# Shaping a nanobody against an Acidithiobacillus monooxygenase

The starting design is a 122-residue nanobody that rests mainly on its CDR2 loop, which lies across helices and strands of the target, antibiotic biosynthesis monooxygenase from Acidithiobacillus. Every structure and outcome here comes from computer prediction, with no assay behind it.

Target: MHARGEVTPRVGSNDFYLITTCKITEHDAPNFLTQFVTAREYIRHQPGFIRHHLFENHHPDAAFRFINVAAWQSMKDFVTAFSSPEFKKLIKGGFDYSSQIIVARRATALGSIF

Starting nanobody: QVQLVESGGGSVQPGESLRLSCQASGRLDDLRVVAWYRQAPGKQRELVARIYLWFLKDYGDSAWGRFTISRDNTRNTVYLQMTSLNVEDTAVYYCNGQDKVPFDDGPAEEYWGRGTQVTVSS

Co-folded model of the target and the binder:
């Protein structure tokens, strides 16, 4: 088990994934995306951020419209970034959508084959 | 130490609206999670709405689309705006707060209010 201060960020065995599922109405989706891009430009530069992917759910009966999968070096880094005064100013009022946060690790039983 | 006190409950008719308030005795900024739960007679307590940090909201299935949670740190208050109420919304509503997100290190300190009754009847 290692804490790493590497030059190039990467996901290690101690890293975790935050999966956020977002219920957003069709009407509110453009505003959500605008705010998401704004938040991303700040968050992507914060200590411990590794990478993220935002997926749009194309299933017609889906309960949620977007899924964000983010990799972070530690939970502390994630909480610090999203609790900062700078972030609070940037996302004034927050987002009016329903979301669920899932903390996950990559399934190591499959190895790195895929 | 934080104390949470709910208010705004009462009796209303189906289709009407209510706004619940939860006043915090300490700094609301010290709570990383704030939430409303409810418990109807003979049922288990269930999540109505929750805010992680400032912006990540989570709604129970019965509340989505009808209820809105918000927090106003300058007034040290958490709100639950309820619209389109029906008889199944009759319950005691509880304010809840935690000083850590659930996946942070160590145990969170958790605070509960005493509850406020909401009754929806014709």

Residues are numbered sequentially along each chain, not by an antibody scheme. In the binder's CDR2, Leu53 and Phe55 meet the target's Phe82, and Phe55 also reaches Phe87 and Phe95. The binder's Tyr52 and Leu56 lie against target Ile101, while its Lys57 forms a salt bridge with target Asp96 and pairs backbones with Ser99. From CDR3, Phe103 touches the target's Val103.

Each mutant is compared with the parent sequence, meaning the best design so far.

## The CDR3 edge and the target's strand

With the binder's aspartate 104 changed to glutamate, is binding tightened or loosened? Tightened, by the look of the prediction. In CDR3, Asp104 only grazes the target's Met75 and Val79, whereas Glu104 packs against Val79. The extra methylene probably supplies reach while keeping the charge. The binder's Tyr59 also gains packing and a hydrogen bond with target Asp96. Glu104 is carried forward.

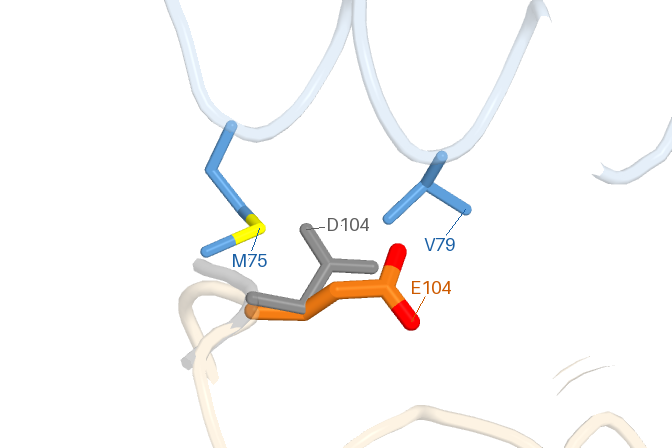
Aspartate 104 to glutamate near the target's Met75 and Val79, with the old side chain in gray, the new one in orange and target residues in blue. Throughout, dashed lines are the polar contacts of just the one model drawn; the text goes by what most predictions agree on, which may be fewer bonds.

Is lysine 57 to leucine, in CDR2, predicted to improve on the parent sequence? No, it is a step backward. Leucine keeps the backbone pairing with target Ser99 and the packing against Tyr97, but it cannot form the salt bridge with Asp96. The binder's Tyr59 loses its hold on Asp96 too, so the cost likely comes from leaving that acid without these partners. Lys57 stays.

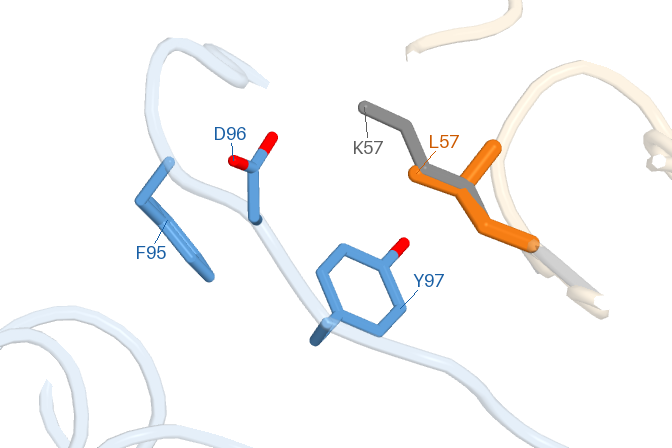
Lysine 57 to leucine beside the target's Phe95, Asp96 and Tyr97.

## CDR2 and the hydrophobic patch

Does a mutant with phenylalanine 55 to glutamine and phenylalanine 103 to tyrosine bind more or less avidly? Far less avidly, in the prediction, and no reliable pose emerges. In the parent, Phe55 lies against the target's Phe82 and Phe87, and Phe103 against Met75, Ile101 and Val103. Both substitutions bring polar groups to oily surfaces, which may explain the loss, though their shares cannot be separated.

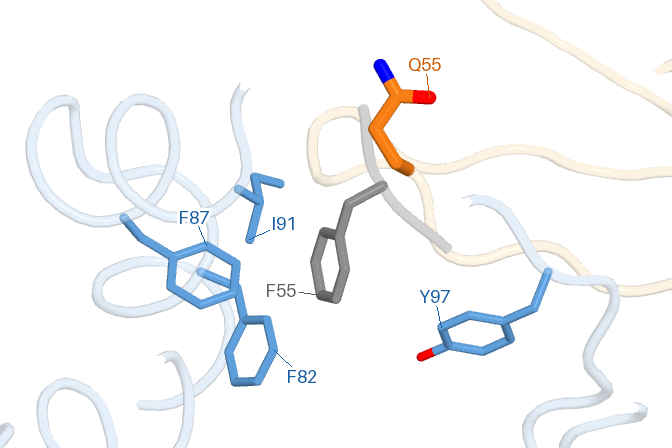
Phenylalanine 55 to glutamine, with the target's Phe82, Phe87, Ile91 and Tyr97.

Would aspartate 29 to tyrosine, tyrosine 52 to alanine and leucine 53 to serine together make the binder better or worse? Much worse, as modelled, with no dependable placement on the target. The parent uses Asp29 of CDR1 for a salt bridge with target Lys88, Tyr52 to touch Ile101, and Leu53 to touch Phe78. Removing a charge and two sizeable side chains plausibly strips away too much support. None of the three is kept.

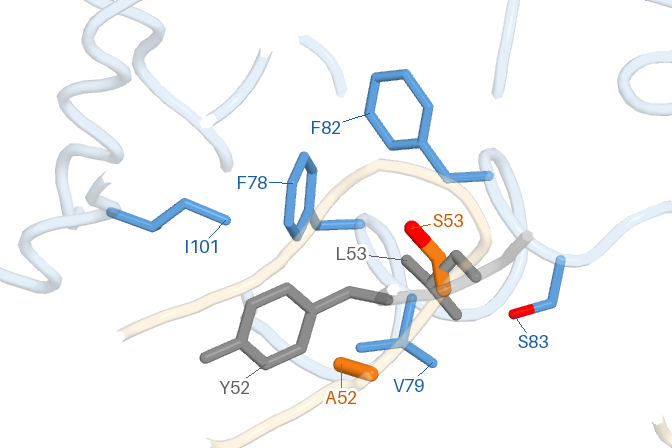
Leucine 53 to serine and tyrosine 52 to alanine, near the target's Phe78, Val79, Phe82 and Ile101.

Does tyrosine 52 to histidine tighten or loosen the interaction? It loosens it, according to the prediction. Tyr52 packs against the target's Ile101, but the smaller, more polar histidine ring finds no lasting contact, perhaps because it covers a hydrocarbon side chain less well. The binder's Tyr59 also stops packing against target Asp96. Tyrosine remains.

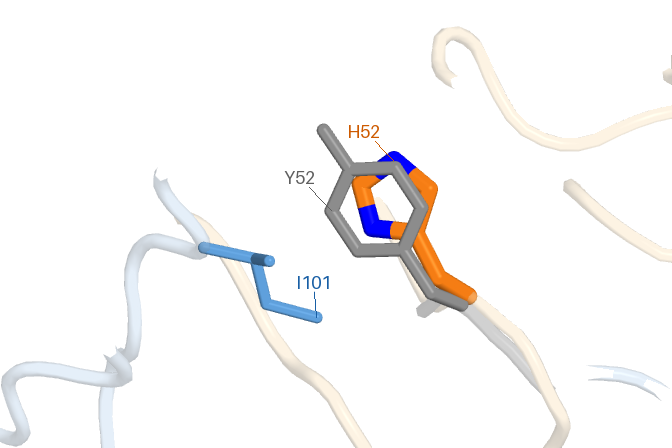
Tyrosine 52 to histidine beside the target's Ile101.

Is phenylalanine 55 to proline expected to be an improvement? No, it is a large step backward, and the complex cannot be placed with confidence. Besides packing against the target's Phe82 and Phe87, Phe55 makes a hydrogen bond from its backbone to Tyr97. Proline has no amide hydrogen and restricts the backbone, so it may spoil the loop's shape as well as its packing.

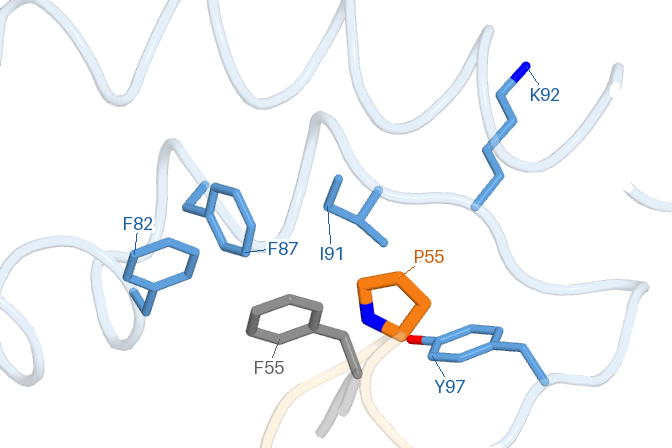
Phenylalanine 55 to proline, laid onto the parent's pose near the target's Phe82, Phe87, Ile91 and Tyr97.

With lysine 57 to leucine and phenylalanine 103 to isoleucine, is the target held more or less avidly? Predicted binding is far less avid, and the pose becomes uncertain. Leu57 again removes the charge that pairs with target Asp96, while Ile103 replaces the ring lying against Met75, Ile101 and Val103. Leu57 alone does less harm, which suggests that the binder's Phe103 matters, at least when that salt bridge is missing.

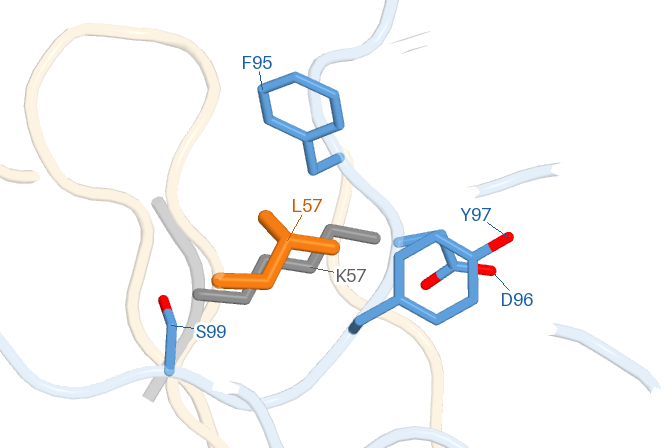
Lysine 57 to leucine among the target's Phe95, Asp96, Tyr97 and Ser99.

Would phenylalanine 55 to valine with leucine 56 to phenylalanine help or hurt? It would help, by the prediction. Val55 gives up the target's Phe82 and the bond to Tyr97, but packs against Phe87, Ile91, Gly94 and Phe95 and pairs backbones with Phe95. Where Leu56 meets only target Ile101, Phe56 also reaches Phe78, Phe82 and Phe95.

There is a trade: the binder's Lys57 leaves target Asp96 and Tyr97 for a hydrogen bond to the Gly93 backbone, and Tyr59 loses its bond to Asp96. Moving the ring one position along seems to fill the patch well enough to compensate, though neither substitution is tried alone. Both are carried forward.

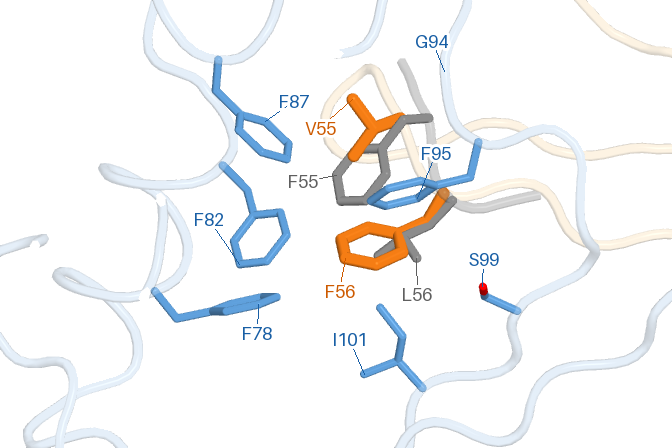
Phenylalanine 55 to valine and leucine 56 to phenylalanine, amid the target's Phe78, Phe82, Phe87, Phe95 and Ile101.

## Around the target's Gln100

With aspartate 58 to arginine in CDR2, is binding tightened or loosened? Seemingly neither, in the model. Asp58 only brushes the target's Ser98, Ser99 and Gln100. The longer arginine packs against Gln100, and the binder's Lys57 gains a backbone hydrogen bond to Ser99. These additions bring no clear benefit, so the parent sequence stands.

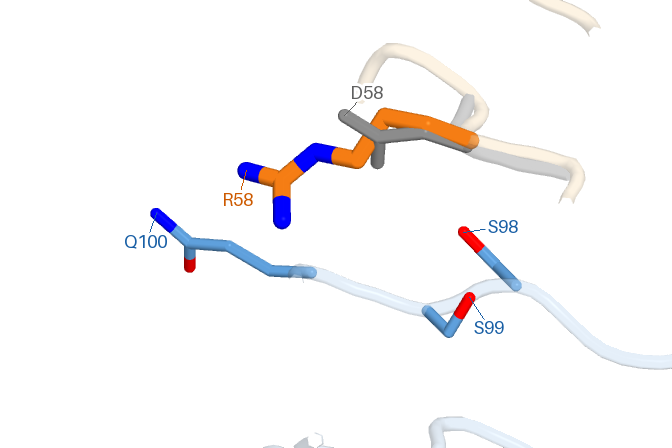
Aspartate 58 to arginine beside the target's Ser98, Ser99 and Gln100.

Is the combination of arginine 32 to histidine, aspartate 58 to arginine and glutamine 98 to alanine predicted to be an improvement? Yes, it is. Arg58 again meets target Gln100, and Lys57 again gains its bond to Ser99. Yet His32 in CDR1 scarcely reaches target Val79, which Arg32 packs against, and the binder's Tyr52 loses its packing with Ile101. Position 98 in CDR3 has no stable contact before or after.

Since Arg58 alone changes little, at least one of the other substitutions presumably contributes, but the contacts do not show how. All three enter the parent sequence.

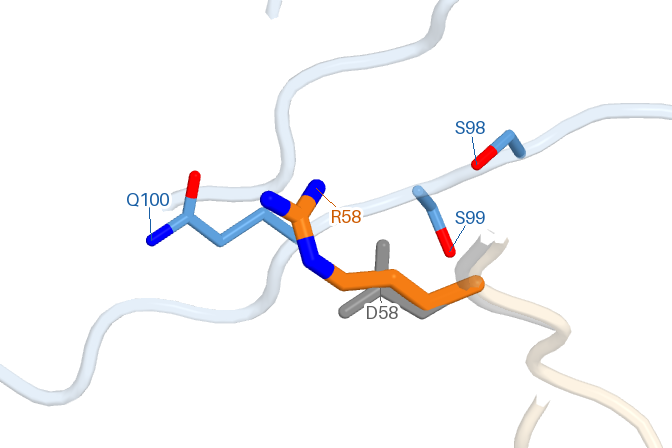
Aspartate 58 to arginine in the triple mutant, with the target's Ser98, Ser99 and Gln100.

## The helical side of the site

Does the leucine 53 to isoleucine mutant bind more or less avidly than its parent? Less avidly, as computed. Both side chains touch the target's Phe78, Val79 and Phe82, so the visible differences lie elsewhere. The binder's Val55 loses target Ile91, its Phe103 loses Phe78, and its Lys57 loses a bond to Ser99 while picking up Gly94. Branching next to the backbone may nudge the loop out of its fit. Leu53 stays.

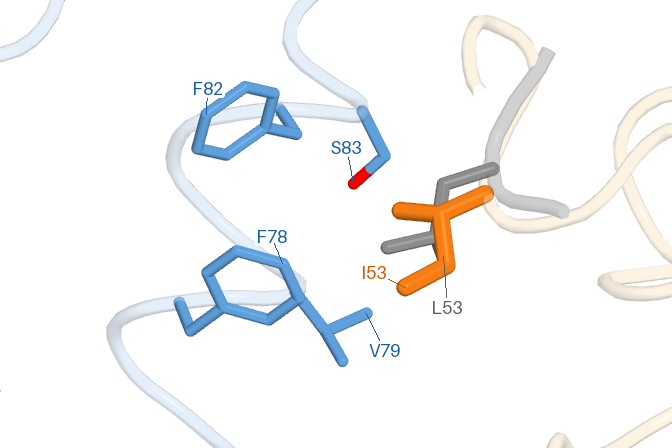
Leucine 53 to isoleucine against the target's Phe78, Val79, Phe82 and Ser83.

Would glutamate 104 to asparagine make for a better or a worse binder? Worse, the prediction says. The packing against target Val79 disappears, leaving only a faint touch on Met75. Asparagine is neutral and aspartate is charged, but both are short and both trail glutamate, which points to length as the useful property. Glu104 is retained.

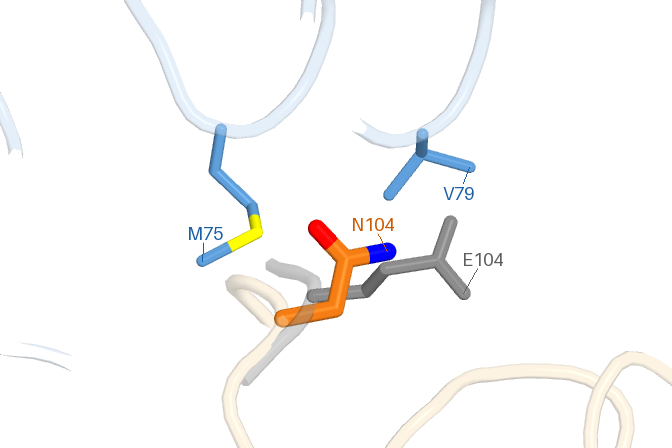
Glutamate 104 to asparagine near the target's Met75 and Val79.

With valine 55 to isoleucine, does the grip tighten or loosen? It is predicted to tighten. Ile55 keeps the target's Phe87 and Ile91 and adds Phe82. It lets go of Gly94 and Phe95, and its backbone bonds to Tyr97 instead. The binder's Phe56 exchanges target Phe95 for Thr20, while Lys57 leaves Gly93 and recovers both the Asp96 salt bridge and its packing against Tyr97.

One extra carbon appears to let the loop enjoy the broad packing of Phe56 and the salt bridge together. Ile55 is carried forward.

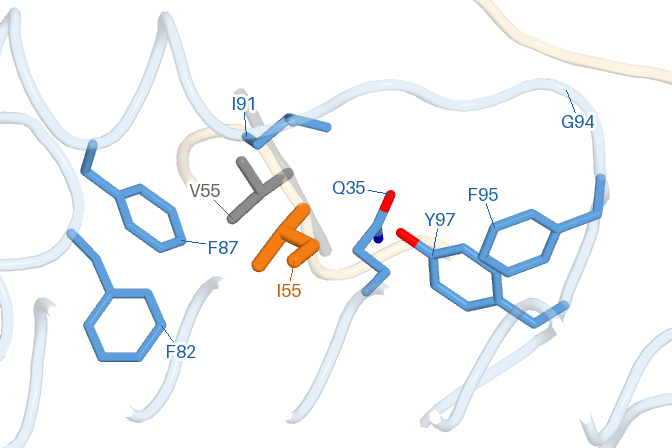
Valine 55 to isoleucine among the target's Phe82, Phe87, Ile91, Phe95 and Tyr97.

## The flanks of CDR2

Do tyrosine 52 to arginine, leucine 53 to phenylalanine and arginine 58 to glycine add up to a predicted improvement? No, they are a step backward. Arg52 packs against target Ile101, which Tyr52 by now only skims. However, Phe53 keeps Phe78 and Val79 but misses Phe82, and Gly58 forfeits the packing and hydrogen bond that Arg58 makes with Gln100. Either loss, or glycine's added flexibility, could be responsible. The parent is unchanged.

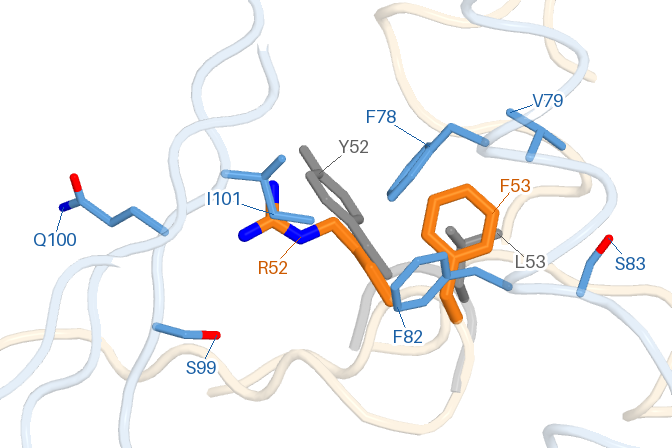
Leucine 53 to phenylalanine and tyrosine 52 to arginine, near the target's Phe78, Val79, Phe82 and Ile101.

Does a mutant with aspartate 29 to leucine and tyrosine 59 to serine bind more or less avidly? Far less avidly, by the prediction, with no trustworthy pose. Leucine cannot replace the salt bridge from Asp29 to target Lys88. Serine is probably too small to stand in for Tyr59, which lies along the target's Asp96, Tyr97 and Ser98 and hydrogen-bonds to Asp96. With both changed at once, neither can be singled out.

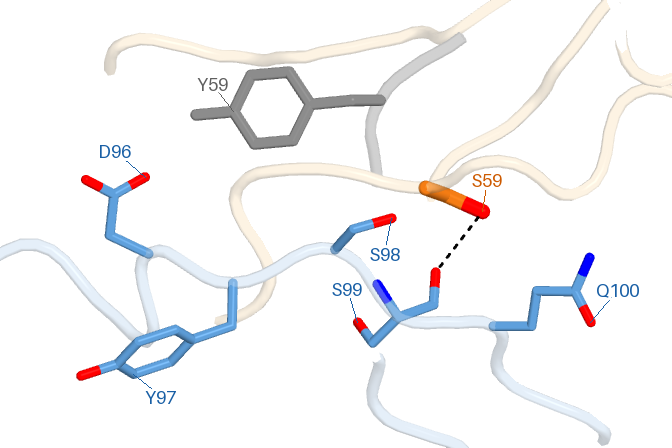
Tyrosine 59 to serine along the target's strand from Asp96 to Gln100.

Would phenylalanine 56 to tyrosine with tyrosine 59 to threonine leave the binder better or worse? Much worse, as modelled. Tyr56 keeps the same target partners, Thr20, Phe78, Phe82 and Ile101. Thr59 retains only its backbone bond to Ser98, and the binder's Lys57 loses its salt bridge with Asp96. The lost contacts point toward position 59, although placing a hydroxyl in the oily patch may also carry a cost. Neither substitution is kept.

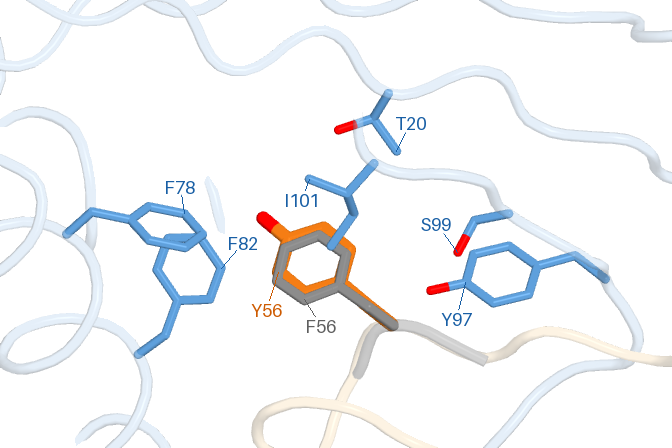
Phenylalanine 56 to tyrosine among the target's Thr20, Phe78, Phe82 and Ile101.

## The interface as a whole

The best design is the mutant that introduces Ile55, and it also carries His32, Phe56, Arg58, Ala98 and Glu104. It is predicted to bind far better than the starting nanobody, in a confidently modelled pose.

Its sequence: QVQLVESGGGSVQPGESLRLSCQASGRLDDLHVVAWYRQAPGKQRELVARIYLWIFKRYGDSAWGRFTISRDNTRNTVYLQMTSLNVEDTAVYYCNGADKVPFEDGPAEEYWGRGTQVTVSS

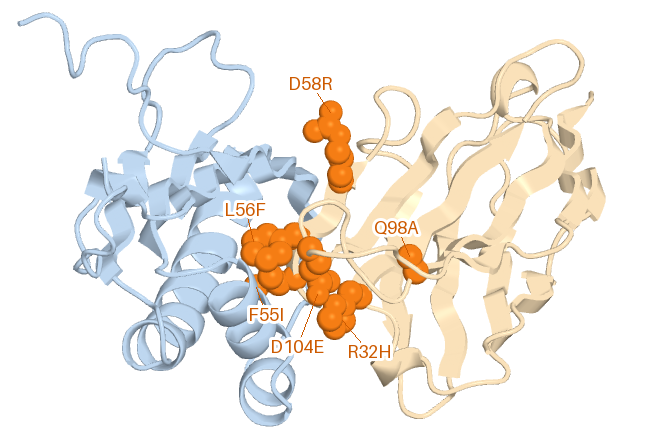
The whole complex, with the target in pale blue, the binder in pale orange and the side chains that differ from the start as orange spheres.

What does this target want from a binder? The predictions favor a closely fitted hydrophobic CDR2 against the target's Phe78, Phe82, Phe87, Ile91 and Ile101. That means leucine at binder position 53, isoleucine at 55 and phenylalanine at 56. Shape matters as much as oiliness, since even leucine 53 to isoleucine is unfavorable. From CDR3, they favor a phenylalanine ring at 103 and the reach of glutamate at 104 toward target Val79.

Along the target's strand, they favor the positive charge of Lys57 and the ring and hydroxyl of Tyr59, both engaging Asp96, with backbone bonds to Ser98 and Ser99. The framework's Trp64 packs alongside, and its Thr68 also bonds to Asp96. The binder's Asp29 and Trp54 meet target Lys88, though neither is tested alone.

The predictions argue against proline at binder position 55, leucine at 57, histidine at 52 and shorter side chains at 104. On the less direct evidence of combined substitutions, they also discourage polar groups in the hydrophobic patch, small residues at 59 and removal of the charge at 29.